Designing a nanobody against 1,4-dihydroxy-2-naphthoyl-CoA hydrolase

Target, the hydrolase from Phycisphaerae: MPNTELHRISGSLRLGRTDAAGVLYFASAFELAHEAIESYFDSCGCGLKTLLKSGPYLPIVHAEADFKSPLRTGEIFFTAIETLECSARSIAISLRLVTPNDQTIATVKIVHACIDPATGKAIDIPLSLRSRISKAK

Starting nanobody, numbered sequentially: QVQLQESGGGLVQAGGSLRLSCAASGSISSKSSWTWYRQAPGKQREWVATMRSKGKTSYASSVEGRFTLSRDNAKNTVYLQMNSLKPEDTAVYYCNLANNRDEYWGQGTQVTVSS

The predicted pose of the binder on its target:
């Protein structure tokens, strides 16, 4: 079966995202993952500016990563969104940091809750948002 | 040392087809990936499609089923076949070739889809 990706952005590993050995600092994997998520939402017409004006809050309620191989300062990589799964009130996104030779650097999973900014309570994902982000399977 | 040249852009009516080419000059690593991006005026650059080093392809959801990547290794060239074009596909299309150490960009080719 072919692996389908929803979105992909490129980068070069900057010194400020490395540890003392010049390798990707573990916490930076989440920053890189979030950059890809923001880029994807922008491409769907529901970027951060739009959500802040009129959309729900999407706080992160879970984040995890597994580290498979090192990425060193100056090396080129991609952050790929592989899946996005909506429940009624949450968005689970699976990502992979990957080399141009398709070797996995890390896998990342991020889960957003969907919150009404006026009440602070969990709400169903608005249909307009759901339809924009979950069209790719 | 590697230079990329895109070609095949132009003006086409909605529903039409175009084939973009990206040819690399010089020696390229077999461990490289090819990516097409596009950028419409006033918008951020958008990922379109990637051919991984071993030939697997992936596509943005907005183009999946309409666009197809292929490769001619003898010519160091990748192609983006674009079918069922829509006005929303109007953009400058950029070719990217990357390995772990080096990243190369073409200058872009304009695609304009009229309604």
């Amino acid at each position: 079966m072919p692996n389908t990706e929803l979105h992909r952005i490129s980068g070069s590993l900057r010194l400020g995202r490395t540890d003392a050995a010049g390798v990707l600092y573990f916490a930076s994997a989440f920053e890189l993952a979030h950059e890809a998520i923001e880029s994807y939402f922008d491409s769907c017409g529901c970027g951060l500016k739009t959500l802040l004006k009129s959309g729900p809050y999407l706080p992160i309620v879970h984040a995890e990563a597994d580290f498979k191989s090192p990425l060193r300062t100056g090396e080129i990589f991609f952050t790929a969104i592989e899946t996005l799964e909506c429940s009624a009130r949450s968005i689970a996104i699976s990502l992979r940091l990957v080399t141009p030779n398709d070797q996995t650097i890390a896998t990342v999973k991020i889960v957003h809750a969907c919150i009404d900014p006026a009440t602070g309570k969990a709400i169903d994902i608005p249909l307009s948002l759901r339809s924009r982000i979950s069209k790719a399977k | 040392q590697v230079q990329l040249q895109e070609s095949g852009g132009g003006l086409v009516q909605a529903g039409g087809s175009l084939r973009l080419s990206c040819a690399a000059s010089g020696s390229i690593s077999s461990k490289s990936s090819w990516t097409w991006y596009r950028q419409a005026p006033g918008k951020q650059r958008e990922w379109v499609a990637t051919m991984r080093s071993k030939g697997k392809t992936s596509y943005a959801s907005s183009v999946e089923g309409r666009f197809t990547l292929s490769r001619d290794n003898a010519k160091n060239t990748v192609y983006l076949q674009m079918n069922s074009l829509k006005p929303e596909d109007t953009a400058v299309y950029y070719c990217n070739l990357a390995n772990n150490r080096d990243e190369y960009w073409g200058q872009g080719t304009q695609v304009t889809v009229s309604s």

All structures and effects described here come from computational prediction, not from measurement.

1. The first variant is T35V/S58R/A98L. Binder T35 grazes target F78, S58 hydrogen-bonds to E5, and A98 rests on P100. Predicted affinity falls sharply, and no reliable pose emerges. The longer arginine and leucine may crowd the interface, but no replacement is tested alone.

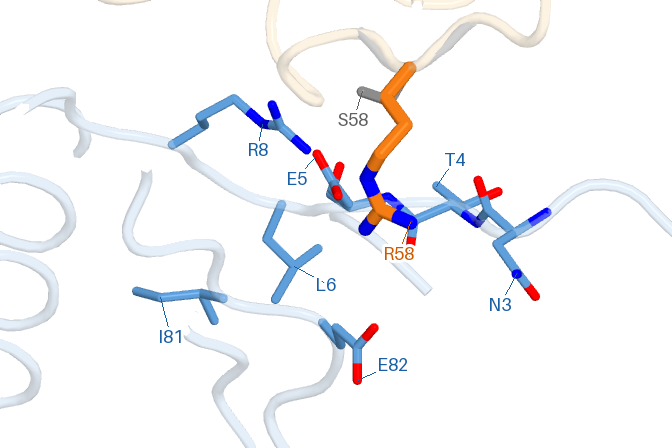
S58R overlaid on the earlier pose near target E5 and R8, with the old side chain gray, the new one orange and target residues blue. The close-ups each come from a single predicted structure, whose polar contacts are dashed; some don't hold up in repeat predictions, and the text doesn't count them.

2. K31T/S58T changes a CDR1 lysine lying against target N101 and the CDR2 serine bonded to E5. The variant ranks lower. Both contacts survive, and T31 adds a backbone hydrogen bond to N101, so the contacts leave the decline unexplained.

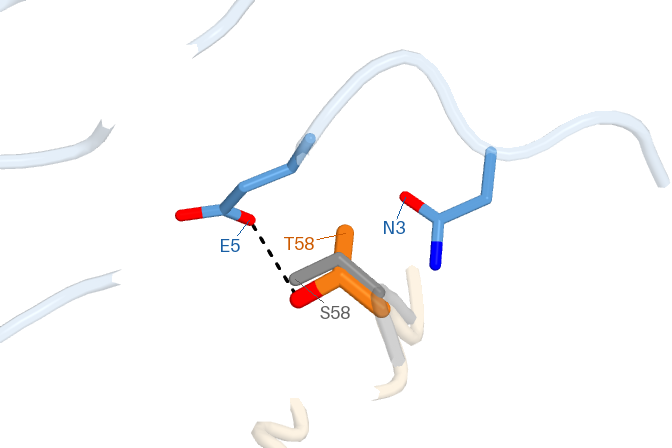
S58T beside target N3 and E5.

3. In R52Y/N100T, the CDR2 arginine pairs with target E5 and D102 but sits near positively charged R8 and R96, while the CDR3 asparagine bonds to I76 backbone to backbone. The pair is predicted to improve binding and becomes the working design. Y52 hydrogen-bonds to target R8 and packs against P100 and D102, and binder K56 now forms a salt bridge with D102. T100 keeps the backbone bond and adds packing on target E75 and T99. Relieved repulsion and added packing may both contribute.

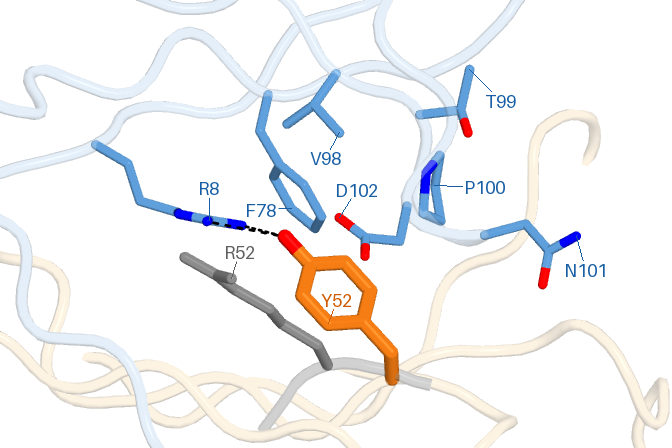
R52Y among target R8, V98, P100 and D102.

4. S33Y/T100Y replaces a CDR1 serine resting on target P100 and the threonine against E75, I76 and T99. It is predicted to be very harmful, and the model cannot place the binder with confidence. One or both sites may lack room for a ring.

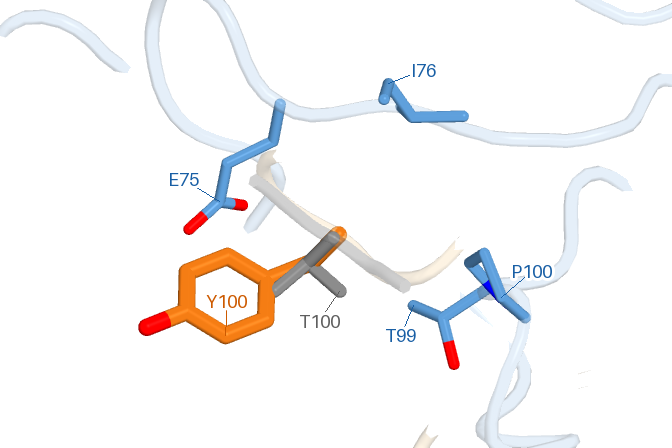
T100Y overlaid on the earlier pose, near target E75, I76 and T99.

5. S33G/S53A/S58T alters three binder serines: S33 touches target P100, while S53 and S58 hydrogen-bond to N101 and E5. Predicted affinity rises, and all three replacements are kept. G33 only brushes P100, A53 bonds to it through the backbone, and T58 packs on N3 and E5 and bonds to the N3 backbone. Binder T50 and Y52 also gain packing on target F78 and V98, suggesting that CDR2 settles more snugly. S58T ranked lower in variant 2, so its accompanying residues appear to matter.

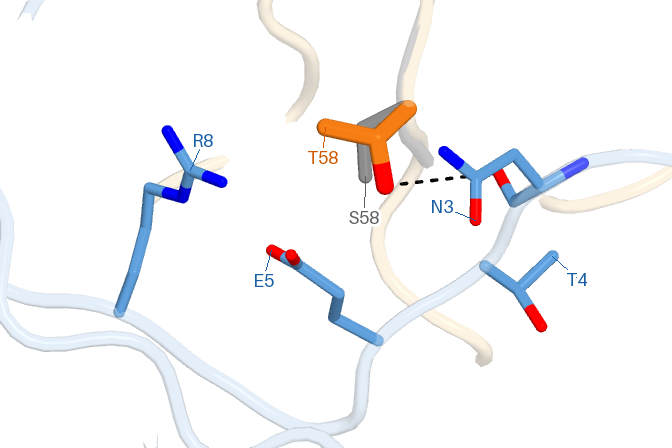
S58T with target N3, T4, E5 and R8.

6. K31S/R101N shortens two basic residues: binder K31 lightly touches target P100 and N101, and R101 in CDR3 just reaches I76. The variant ranks far lower and has no dependable pose. Such faint contacts do not explain the loss.

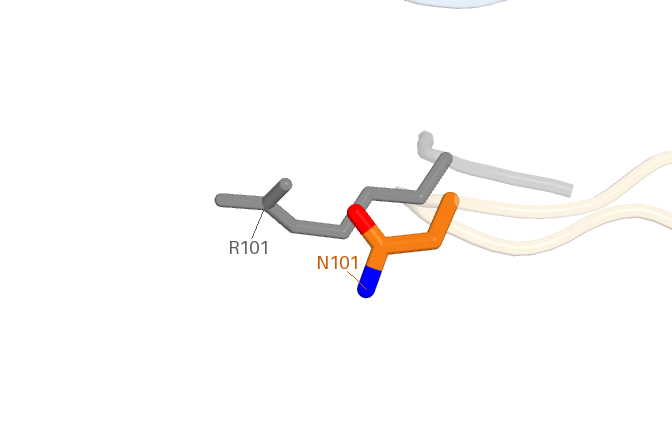
R101N overlaid on the earlier pose, with no target residue close enough to draw.

7. Next is T57I/Y59R/R101Y. In CDR2, the T57 backbone bonds to target N3 and the Y59 backbone to N3 and E5; binder R101 skims I76. The combination is expected to reduce affinity greatly, and its placement is uncertain. Backbone bonds need no particular side chain, but these replacements might disturb the shape that presents them.

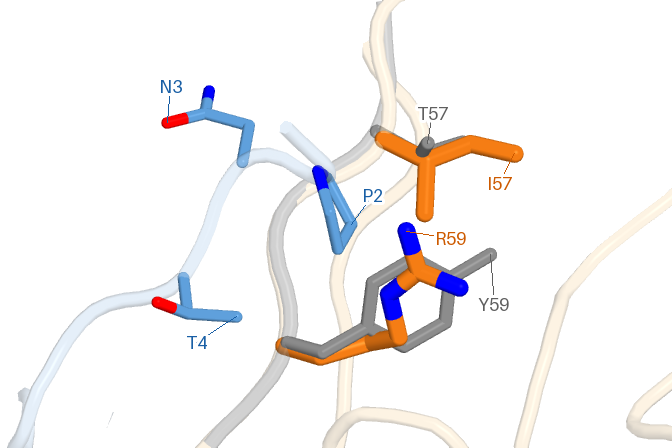
Y59R and T57I overlaid on the earlier pose, beside target P2, N3 and T4.

8. T50M/K54L/R101Q replaces CDR2 T50, which packs on target F78, and binder K54 and R101, which graze N101 and I76. It is predicted to impair binding severely, leaving no trustworthy pose. Variants 6 to 8 all remove binder R101, hinting that it matters more than its contacts suggest, although each has other changes.

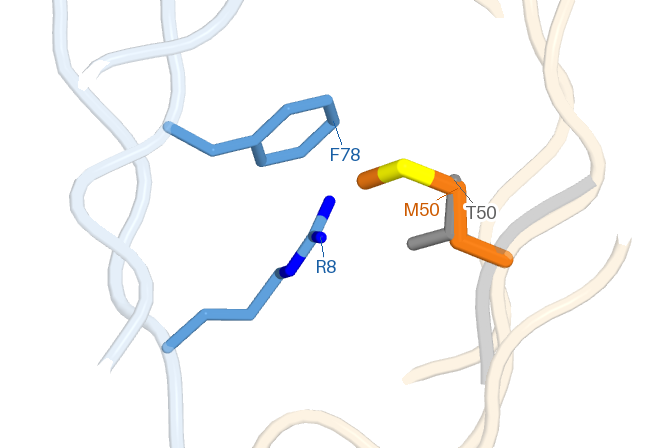
T50M overlaid on the earlier pose, near target R8 and F78.

9. T50V/T58S/T100D changes three binder threonines: T50 against target F78, T58 against N3 and E5, and T100 against E75, I76 and T99. Predicted affinity falls steeply. V50 touches R8 instead of F78, S58 hydrogen-bonds but no longer packs, and D100 keeps the I76 backbone bond while bringing negative charge close to E75. Repulsion and lost packing are plausible causes.

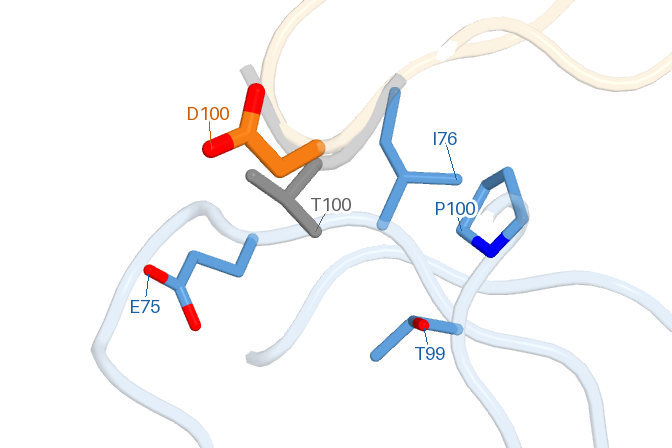
T100D beside target E75, I76, T99 and P100.

10. In T50L/Y59S, the old threonine touches target F78 and the old tyrosine makes backbone bonds to N3 and E5. This variant ranks lower than the working design. The new residues retain those contacts, but binder Y52 loses its packing on target V98, and T58 its packing on N3. CDR2 may have shifted a little.

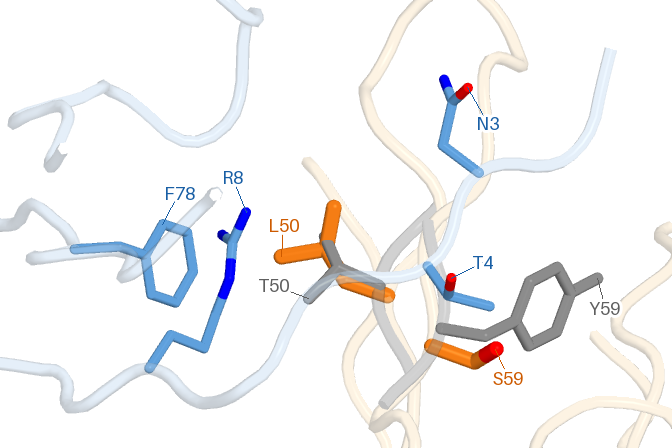
Y59S and T50L with target N3, T4, R8 and F78.

11. N99G/T100K changes neighbors in CDR3: N99 lightly touches target I76 and P100, and T100 lies against E75 and T99 while bonding to the I76 backbone. The pair is expected to enhance affinity and is carried forward. K100 keeps that bond and forms a salt bridge with E75, the residue that aspartate probably repelled. Binder A98 gains packing on target I76 and P100, and R101 bonds to the T73 backbone. Glycine's flexibility may help the loop fit, though its share cannot be separated.

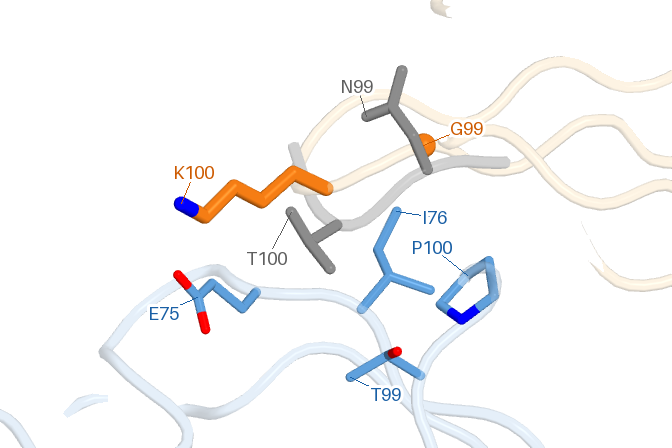
T100K and N99G near target E75, I76, T99 and P100.

12. In G33L/Y52F/G99S, both binder glycines skim target P100, and G99 also skims I76. Y52 hydrogen-bonds to target R8 and R96 and packs on V98, P100 and D102. The variant ranks much lower, with no convincing pose. Phenylalanine lacks tyrosine's hydrogen-bonding hydroxyl, and leucine, like tyrosine earlier, may be too large for position 33.

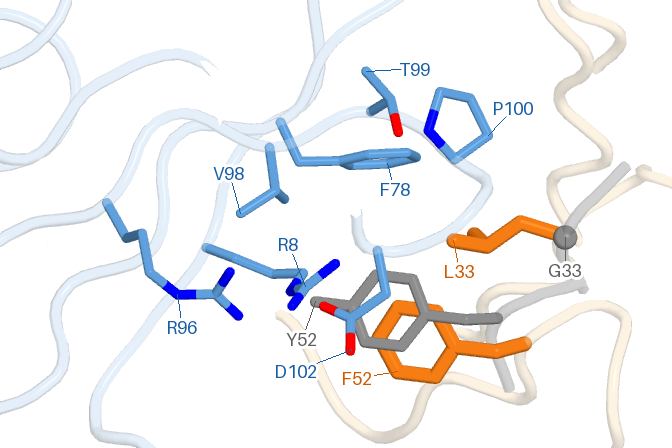
Y52F and G33L among target R8, R96, V98 and P100.

13. Y52R/E103D replaces that same tyrosine and a CDR3 glutamate that grazes target S10 and I76. The change is predicted to be strongly harmful, and the pose becomes unreliable. Arginine would return positive charge beside target R8 and R96. The starting design accommodated it, so the altered surroundings or E103D may also matter.

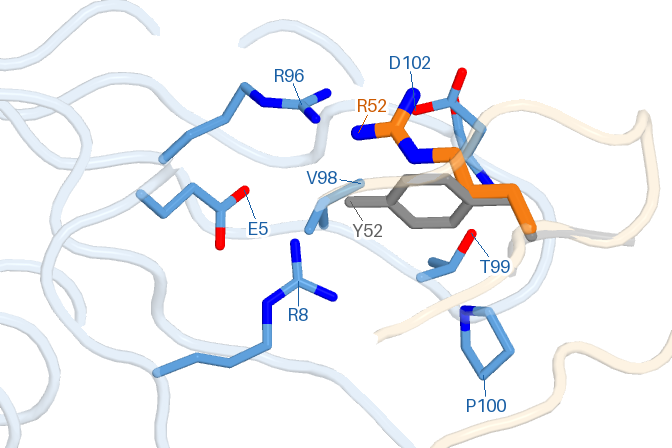
Y52R overlaid on the earlier pose, near target E5, R8, R96 and D102.

14. S32F/A98L enlarges a CDR1 serine brushing target P100 and the CDR3 alanine packed on I76 and P100. Predicted affinity falls markedly. F32 finds no consistent contact, and L98 only grazes the distant target residues S134 and K135. Binder K31 and Y37 also lose their contacts with target N101 and S10. Added bulk probably displaces the nanobody, as it may have in variant 1.

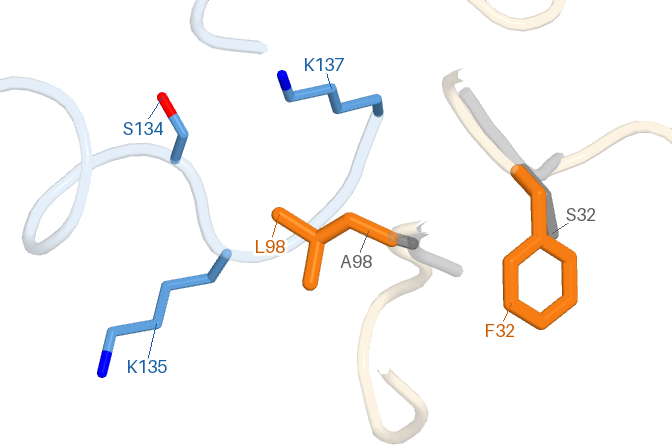
A98L and S32F near target S134, K135 and K137, with the old binder overlaid on the new pose.

15. R101I/E103L puts hydrophobic side chains in CDR3. Binder R101 bonds to the target T73 backbone, packs on G74 and forms a salt bridge with E75, while E103 brushes S10 and I76. The variant ranks far lower and cannot be placed reliably. Isoleucine can supply neither the salt bridge nor a side-chain hydrogen bond, a likely part of the loss.

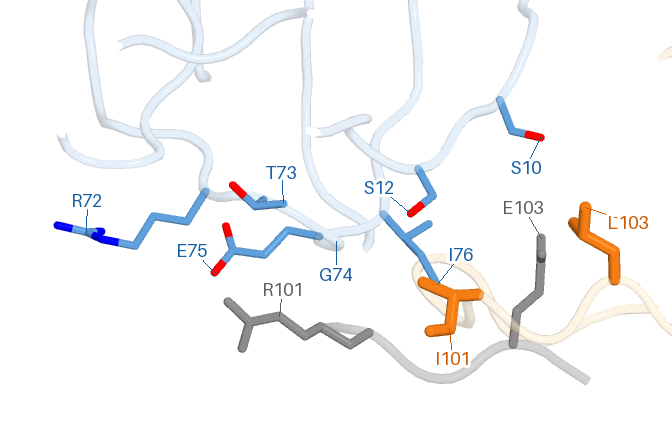
R101I and E103L overlaid on the earlier pose, near target S10, T73, G74 and E75.

The best design is variant 11, which carries S33G/R52Y/S53A/S58T/N99G/N100K. It ranks far higher than the starting nanobody, and its interface is predicted with confidence.

Final sequence: QVQLQESGGGLVQAGGSLRLSCAASGSISSKSGWTWYRQAPGKQREWVATMYAKGKTTYASSVEGRFTLSRDNAKNTVYLQMNSLKPEDTAVYYCNLAGKRDEYWGQGTQVTVSS

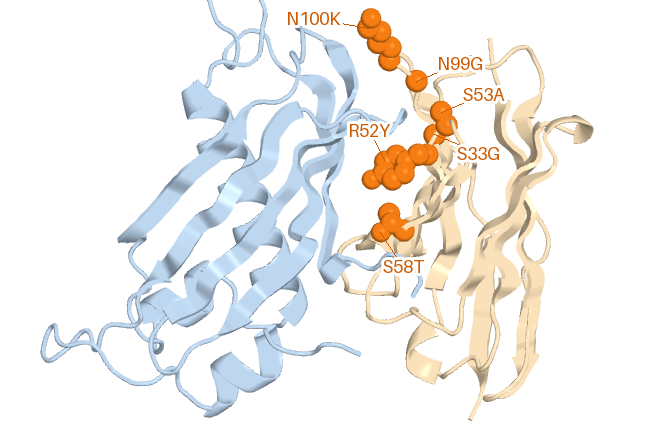
The final complex, with the target pale blue, the binder pale orange and side chains that differ from the start as orange spheres.

The predictions favor a binder that engages three patches, although every replacement was tested in combination. Around target R8, R96 and V98 to D102, they favor a hydrogen-bonding aromatic ring at binder 52, supported by T50, a small A53 and a lysine at 56 to pair with D102. Along target P2 to R8, binder T58 and Y59 combine packing with hydrogen bonds, aided by framework W47, S61 and E64. At target T73 to I76, the preference is for long, positive side chains at binder 100 and 101, both pairing with E75.

Binder positions 33, 98 and 99, beside target P100, fare best when small. The predictions argue against bulk there, negative charge facing target E75, hydrophobic replacements for binder T50, and giving up Y52 or R101.